Scientist: The target is a Hedgehog/Intein (Hint) domain-containing protein from Paracoccaceae, possibly just one domain of it, and the binder is a nanobody.

Target sequence: MTRSIHDSLLTRNTTCSSSIGATTLPIGTIIYTLDGALPVEYLSPGDRIVTRAGVKKLRGVLTNRSGFQLSFDRPEVFYADGAEIRAI

Starting nanobody: QVQLVETGGGLVQAGGSLRLSCATSGFDFSSSVGGWYRQAPGKERELVASISSNGFTVYADSVKGRFTISRDNAKNTISLEMNSLKPDDTAVYYCNIGSKYSPSGSNWGQGTQVTVSS

Where is the site?

Colleague: It spans the target's strands and loops from I27 to P39, helical E41 and Y42, R48 and V50, and the stretch from Y79 to A83. Numbering is sequential along each chain, not by an antibody scheme. Nothing here is measured: every structure and outcome is a computed prediction.

Scientist: Tell me if V33M, in the nanobody's CDR1, compromises binding.

Colleague: Yes, predicted binding is compromised. V33 rests against the target's I30 and Y32, while the methionine variant has no reliable placement. The longer side chain may not fit there.

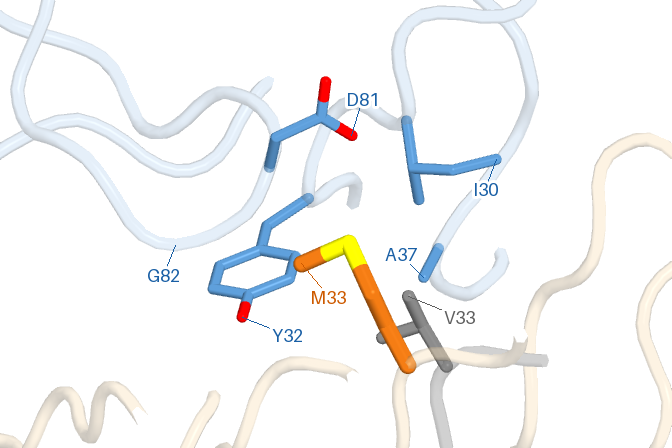
V33M beside target I30, Y32, A37, D81 and G82, with the old side chain gray, the new one orange and target residues blue. Only one of the repeated predictions is pictured each time, with dashes for its possible hydrogen bonds; the description keeps to bonds found in a majority of the models.

Scientist: What happens to binding in the G98L variant, in CDR3?

Colleague: It is predicted to drop sharply. G98 just grazes the target's I30 and A37, and leucine leaves the docking uncertain. The loop may need glycine's small size or its backbone freedom.

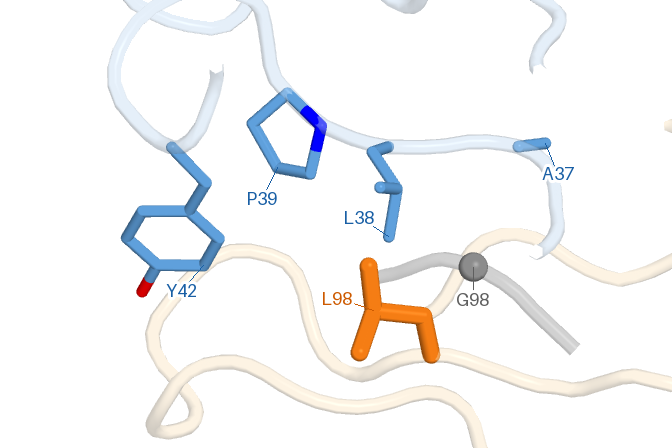
G98L with target A37, L38, P39 and Y42.

Scientist: Is binding preserved, improved or reduced following K100D, also in CDR3?

Colleague: Reduced, in the prediction. K100 lies against the target's G28, and no dependable complex emerges with aspartate. A short acid may reach less well and be unwelcome near the target's D81.

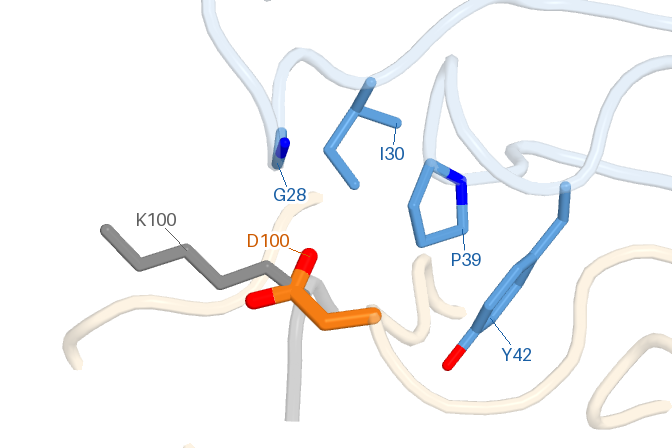
K100D, laid onto the earlier design's pose, with target G28, I30, P39 and Y42.

Scientist: Suppose I introduce N96F at the base of CDR3. What happens?

Colleague: Predicted binding decreases. N96 touches the target's G36 and hydrogen-bonds to the backbone of A37. Phenylalanine cannot supply that bond, which may be why the variant's position is uncertain.

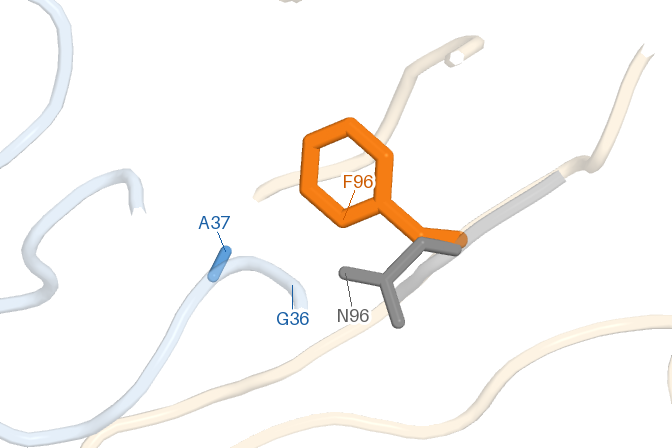
N96F, laid onto the earlier design's pose, with target G36 and A37.

Scientist: Does S99L, in CDR3, make this binder stickier?

Colleague: Yes, it is predicted to be much stickier, and becomes the best design so far. Like serine, leucine only brushes the target's I30 and P39, so the new contacts lie elsewhere. The binder's F56 meets G82, its K100 forms a salt bridge with D81, and its S102 makes a backbone hydrogen bond with Y42. Leucine may act indirectly by settling the loop.

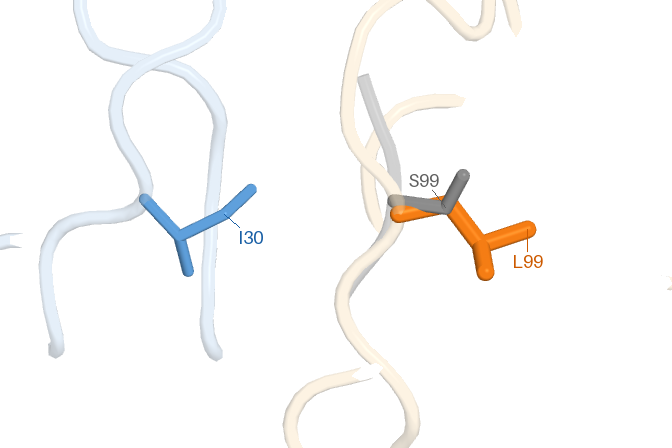
S99L with target I30.

Scientist: Keeping L99, tell me if S50Y in CDR2 compromises binding.

Colleague: Yes, computed binding weakens. S50 both touches and hydrogen-bonds to the target's Y32. Tyrosine still touches Y32 and reaches A37, bonding to its backbone, but gives up the bond to Y32. That exchange seems unfavorable.

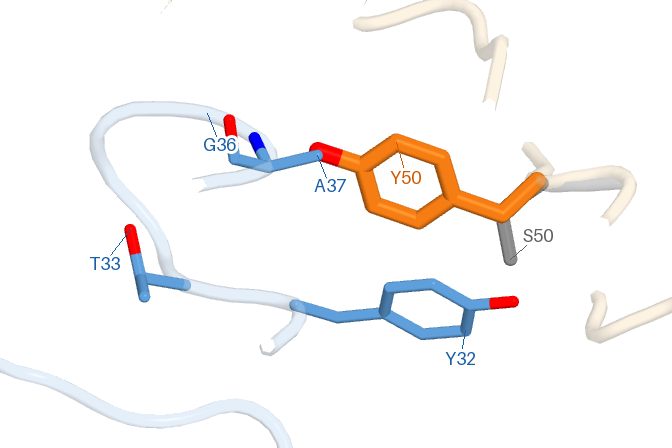
S50Y with target Y32, T33, G36 and A37.

Scientist: What happens in the S106N variant, late in CDR3?

Colleague: Predicted binding stays about the same, and we keep serine. S106 hydrogen-bonds to the target's A37 backbone and leans on L38, whereas asparagine only skims D35 and L38. Serine's contacts therefore look dispensable.

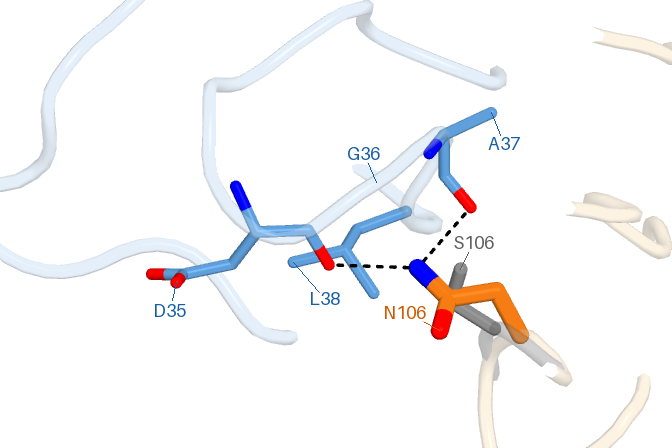
S106N with target D35, G36, A37 and L38.

Scientist: Is binding preserved, improved or reduced following P103R in CDR3?

Colleague: Improved, by prediction, making this the best design so far. Proline's backbone hydrogen bond with the target's Y42 gives way to arginine lying against that residue. The binder's Y101 also gains contact with I27, while S102 loses its bond with Y42 and S106 lets go of A37 and L38. The loop appears to rearrange, with better packing perhaps outweighing the lost bonds.

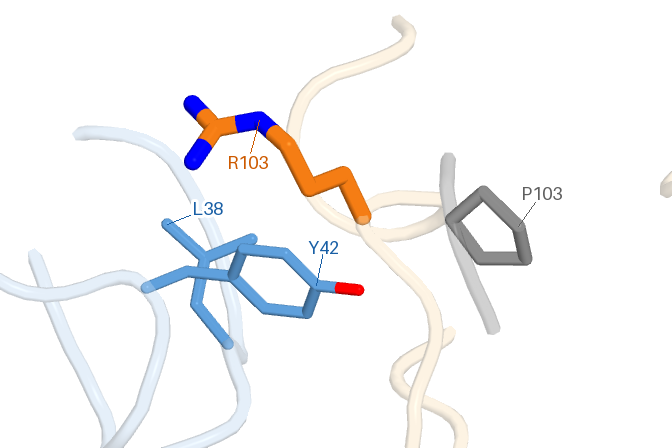
P103R with target L38 and Y42, the old binder laid onto the new pose.

Scientist: Say I then introduce R103T. What happens to binding?

Colleague: It is expected to decrease, so R103 stays. Threonine trades the packing against the target's Y42 for a backbone hydrogen bond like proline's. Both comparisons suggest that a long side chain along this tyrosine is worth more than that bond.

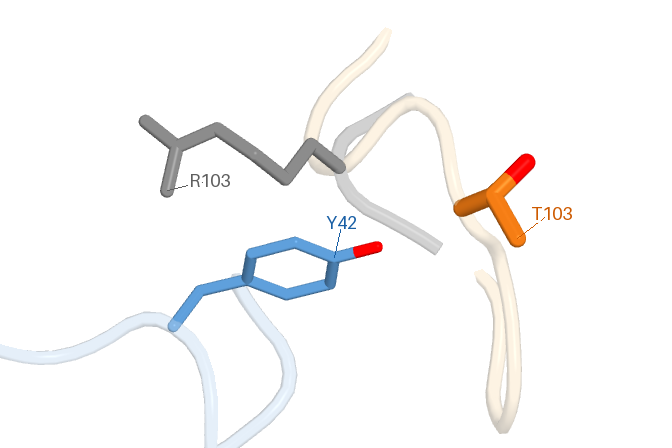
R103T with target Y42, the old binder laid onto the new pose.

Scientist: Does S52T in CDR2, together with K100D, make the binder stickier?

Colleague: No, it is predicted to be far less sticky. S52 sits at the fringe of the target's Y32, D81 and G82, and K100 contacts G28. The variant has no trustworthy placement. K100D is already unfavorable alone, so threonine's share is unclear.

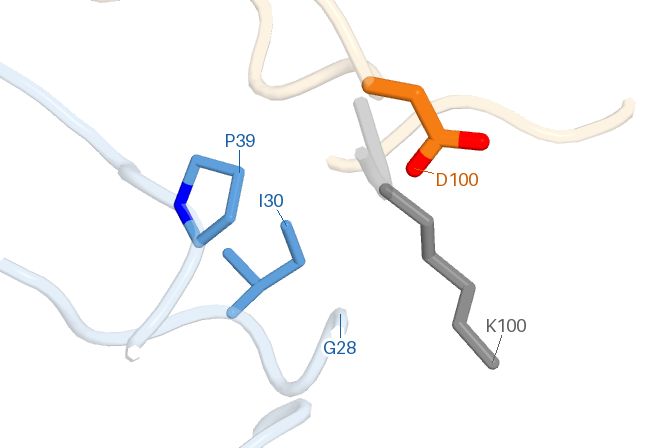
K100D with target G28, I30 and P39.

Scientist: Tell me if G98P with Y101W, both in CDR3, compromises binding.

Colleague: Yes, severely, in the prediction. G98 lies close to the target's I30 and A37, and Y101 covers I27 and G28. With both edits, the docking is unresolved. Proline could constrain the loop or tryptophan could crowd the site, but their effects can't be separated.

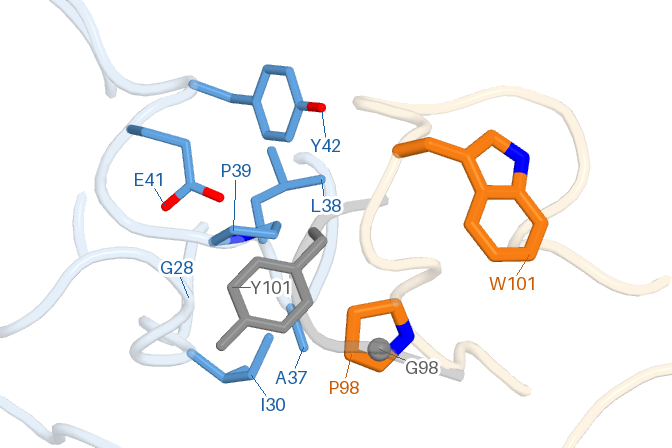
Y101W and G98P, laid onto the earlier design's pose, with target G28, I30, A37, L38, P39, E41 and Y42.

Scientist: What happens to binding in the L99F variant?

Colleague: It is predicted to go down. Phenylalanine makes the same glancing contact with the target's I30 and P39. However, the binder's K100 shifts from G28 to I30, and its Y37 loses its packing against G36. The ring may nudge the interface out of its preferred arrangement.

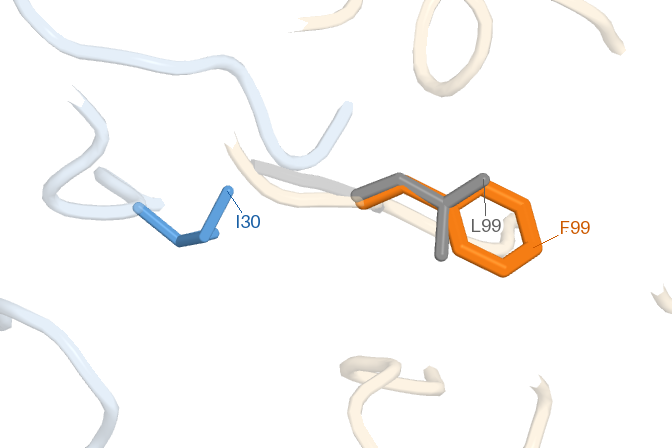
L99F with target I30.

Scientist: Is binding preserved, improved or reduced following V58L in CDR2 plus L99Y?

Colleague: Reduced, as modelled. Leucine at 58 keeps valine's contacts with the target's Y32 and Y79, and tyrosine at 99 still only grazes I30 and P39. The contacts don't explain the drop. It fits the L99F result, though V58L could contribute.

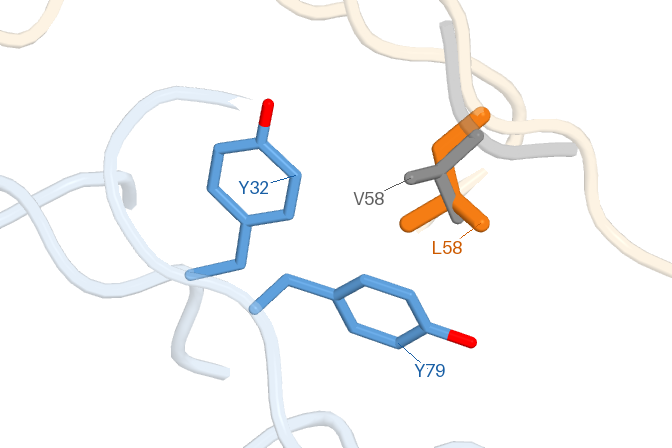
V58L with target Y32 and Y79.

Scientist: If I introduce S50D, what happens to binding?

Colleague: Predicted binding falls steeply. Aspartate touches the target's Y32 but loses the hydrogen bond. The binder's L47 also leaves Y32 and its Y101 leaves I27 and G28, although V33 gains A37. Both replacements at 50 lose the bond to Y32, suggesting that it matters, and burying a charge may add to the cost.

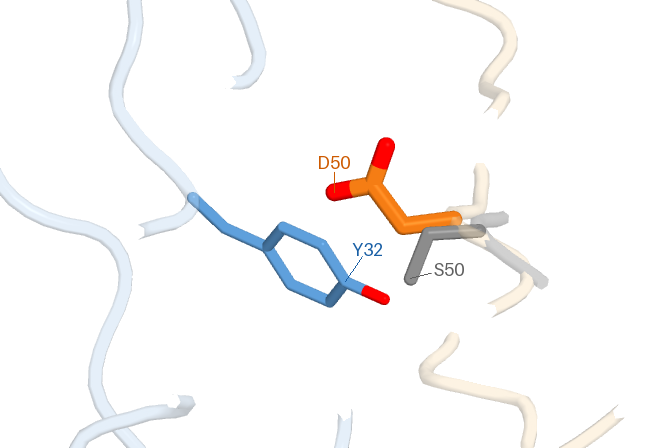
S50D with target Y32.

Scientist: Does V58P make the binder stickier?

Colleague: No, it is modelled as less sticky. Proline retains contact with the target's Y32 and Y79. The binder's F56 even gains Y79 and A83, and its K100 gains I30, so the contacts don't account for the loss. Proline may strain the backbone, as it often does in strands.

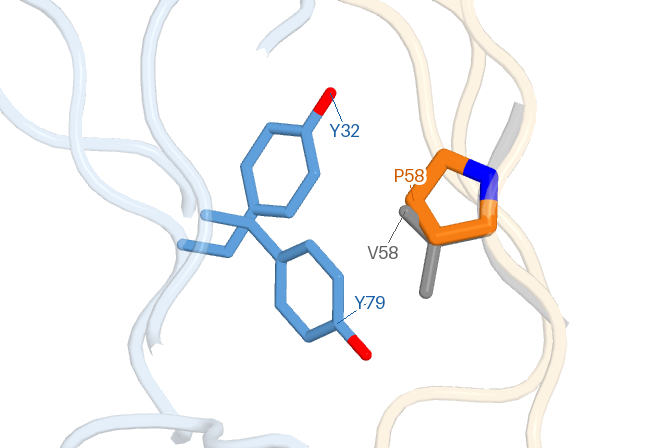
V58P with target Y32 and Y79.

Scientist: Tell me if S52D with N96L compromises binding.

Colleague: Yes, the predicted loss is large. Residue 52 withdraws from the target's Y32 and G82, leaving its acid near D81. Leucine at 96 touches G36 and A37 but lacks asparagine's hydrogen bond. In the binder's framework, Y37 loses packing against L34 and G36, and R45 loses its salt bridge with D35. Either charge repulsion or the missing bond could be responsible.

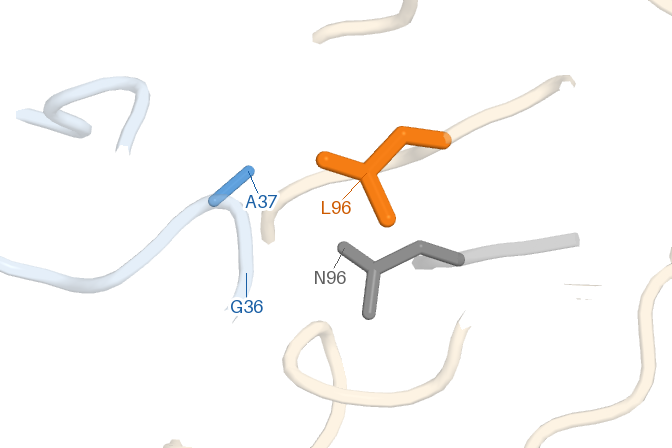
N96L with target G36 and A37.

Scientist: What happens to binding with V33T and K100R together?

Colleague: It is predicted to go up, giving a new best design so far. Threonine, similar to valine in shape, keeps the contacts with the target's I30 and Y32. Arginine keeps lysine's contact with G28, adds a hydrogen bond to its backbone and forms a salt bridge with D81. Arginine's branched, charged tip suits that double role, but neither edit is tested alone, so the gain belongs to the pair.

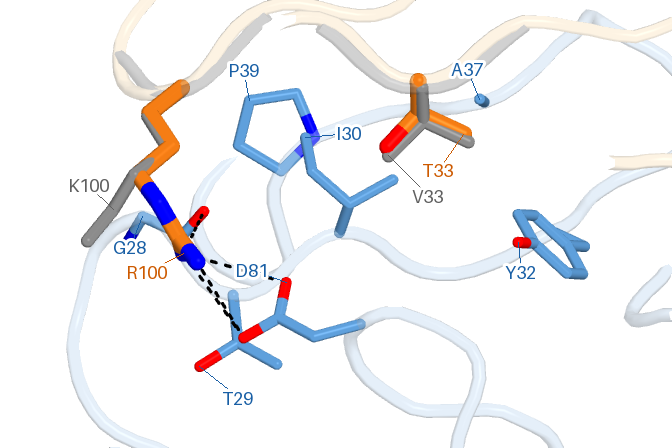
K100R and V33T with target G28, T29, I30, Y32, A37, P39 and D81.

Scientist: Is binding preserved, improved or reduced following R100F?

Colleague: Greatly reduced, according to the prediction, with no convincing bound arrangement. Phenylalanine's side chain can provide neither the hydrogen bond to the target's G28 nor the salt bridge with D81. Alongside K100D, this suggests that the position needs a long, positive side chain.

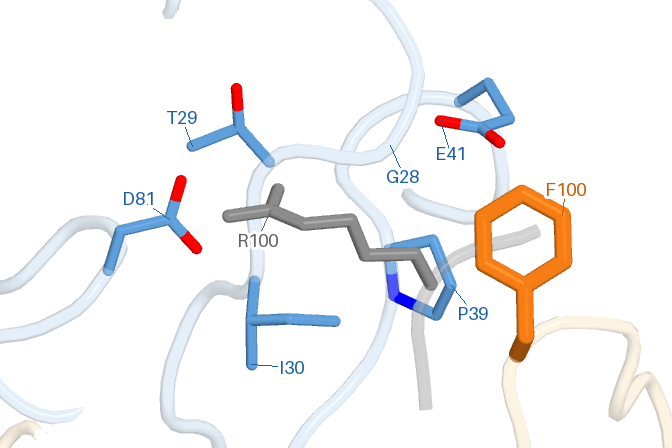
R100F with target G28, T29, I30, P39, E41 and D81.

Scientist: Which design is best overall?

Colleague: The one carrying V33T, S99L, K100R and P103R. It is predicted to bind far better than the starting nanobody, with a confidently modelled interface.

Final nanobody: QVQLVETGGGLVQAGGSLRLSCATSGFDFSSSTGGWYRQAPGKERELVASISSNGFTVYADSVKGRFTISRDNAKNTISLEMNSLKPDDTAVYYCNIGLRYSRSGSNWGQGTQVTVSS

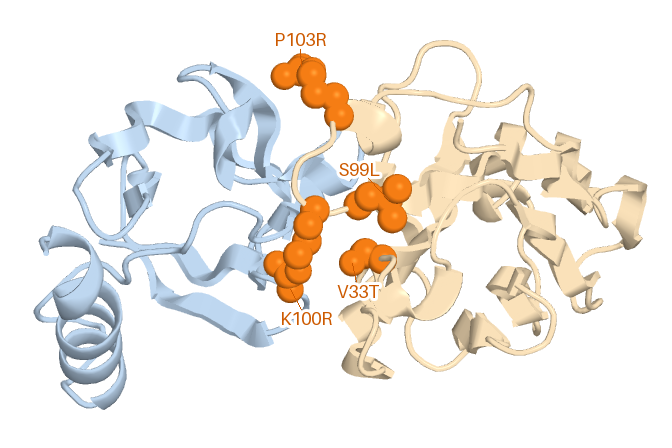
The whole final complex, with the target pale blue, the binder pale orange and side chains that differ from the start as orange spheres.

Scientist: So what does this target want from a binder?

Colleague: The predictions favor compact side chains around the target's Y32: threonine or valine at binder position 33, a hydrogen-bonding serine at 50 and valine at 58. The binder's framework Y37, R45 and W108 hold the target's T33 to G36 stretch, and L47 meets Y32 and V50, though none of these is varied.

In CDR3, they favor asparagine at 96 for the target's A37 backbone, glycine at 98 and leucine at 99. Position 100 suits a long, positive side chain reaching G28 and D81, while the binder's Y101 covers I27 and G28 and its R103 lies against Y42.

They argue against extra bulk at binder positions 33, 50 and 98, hydrophobic replacements at 96, aromatic rings at 99 or 100, aspartate at 50 or 100, and proline at 58.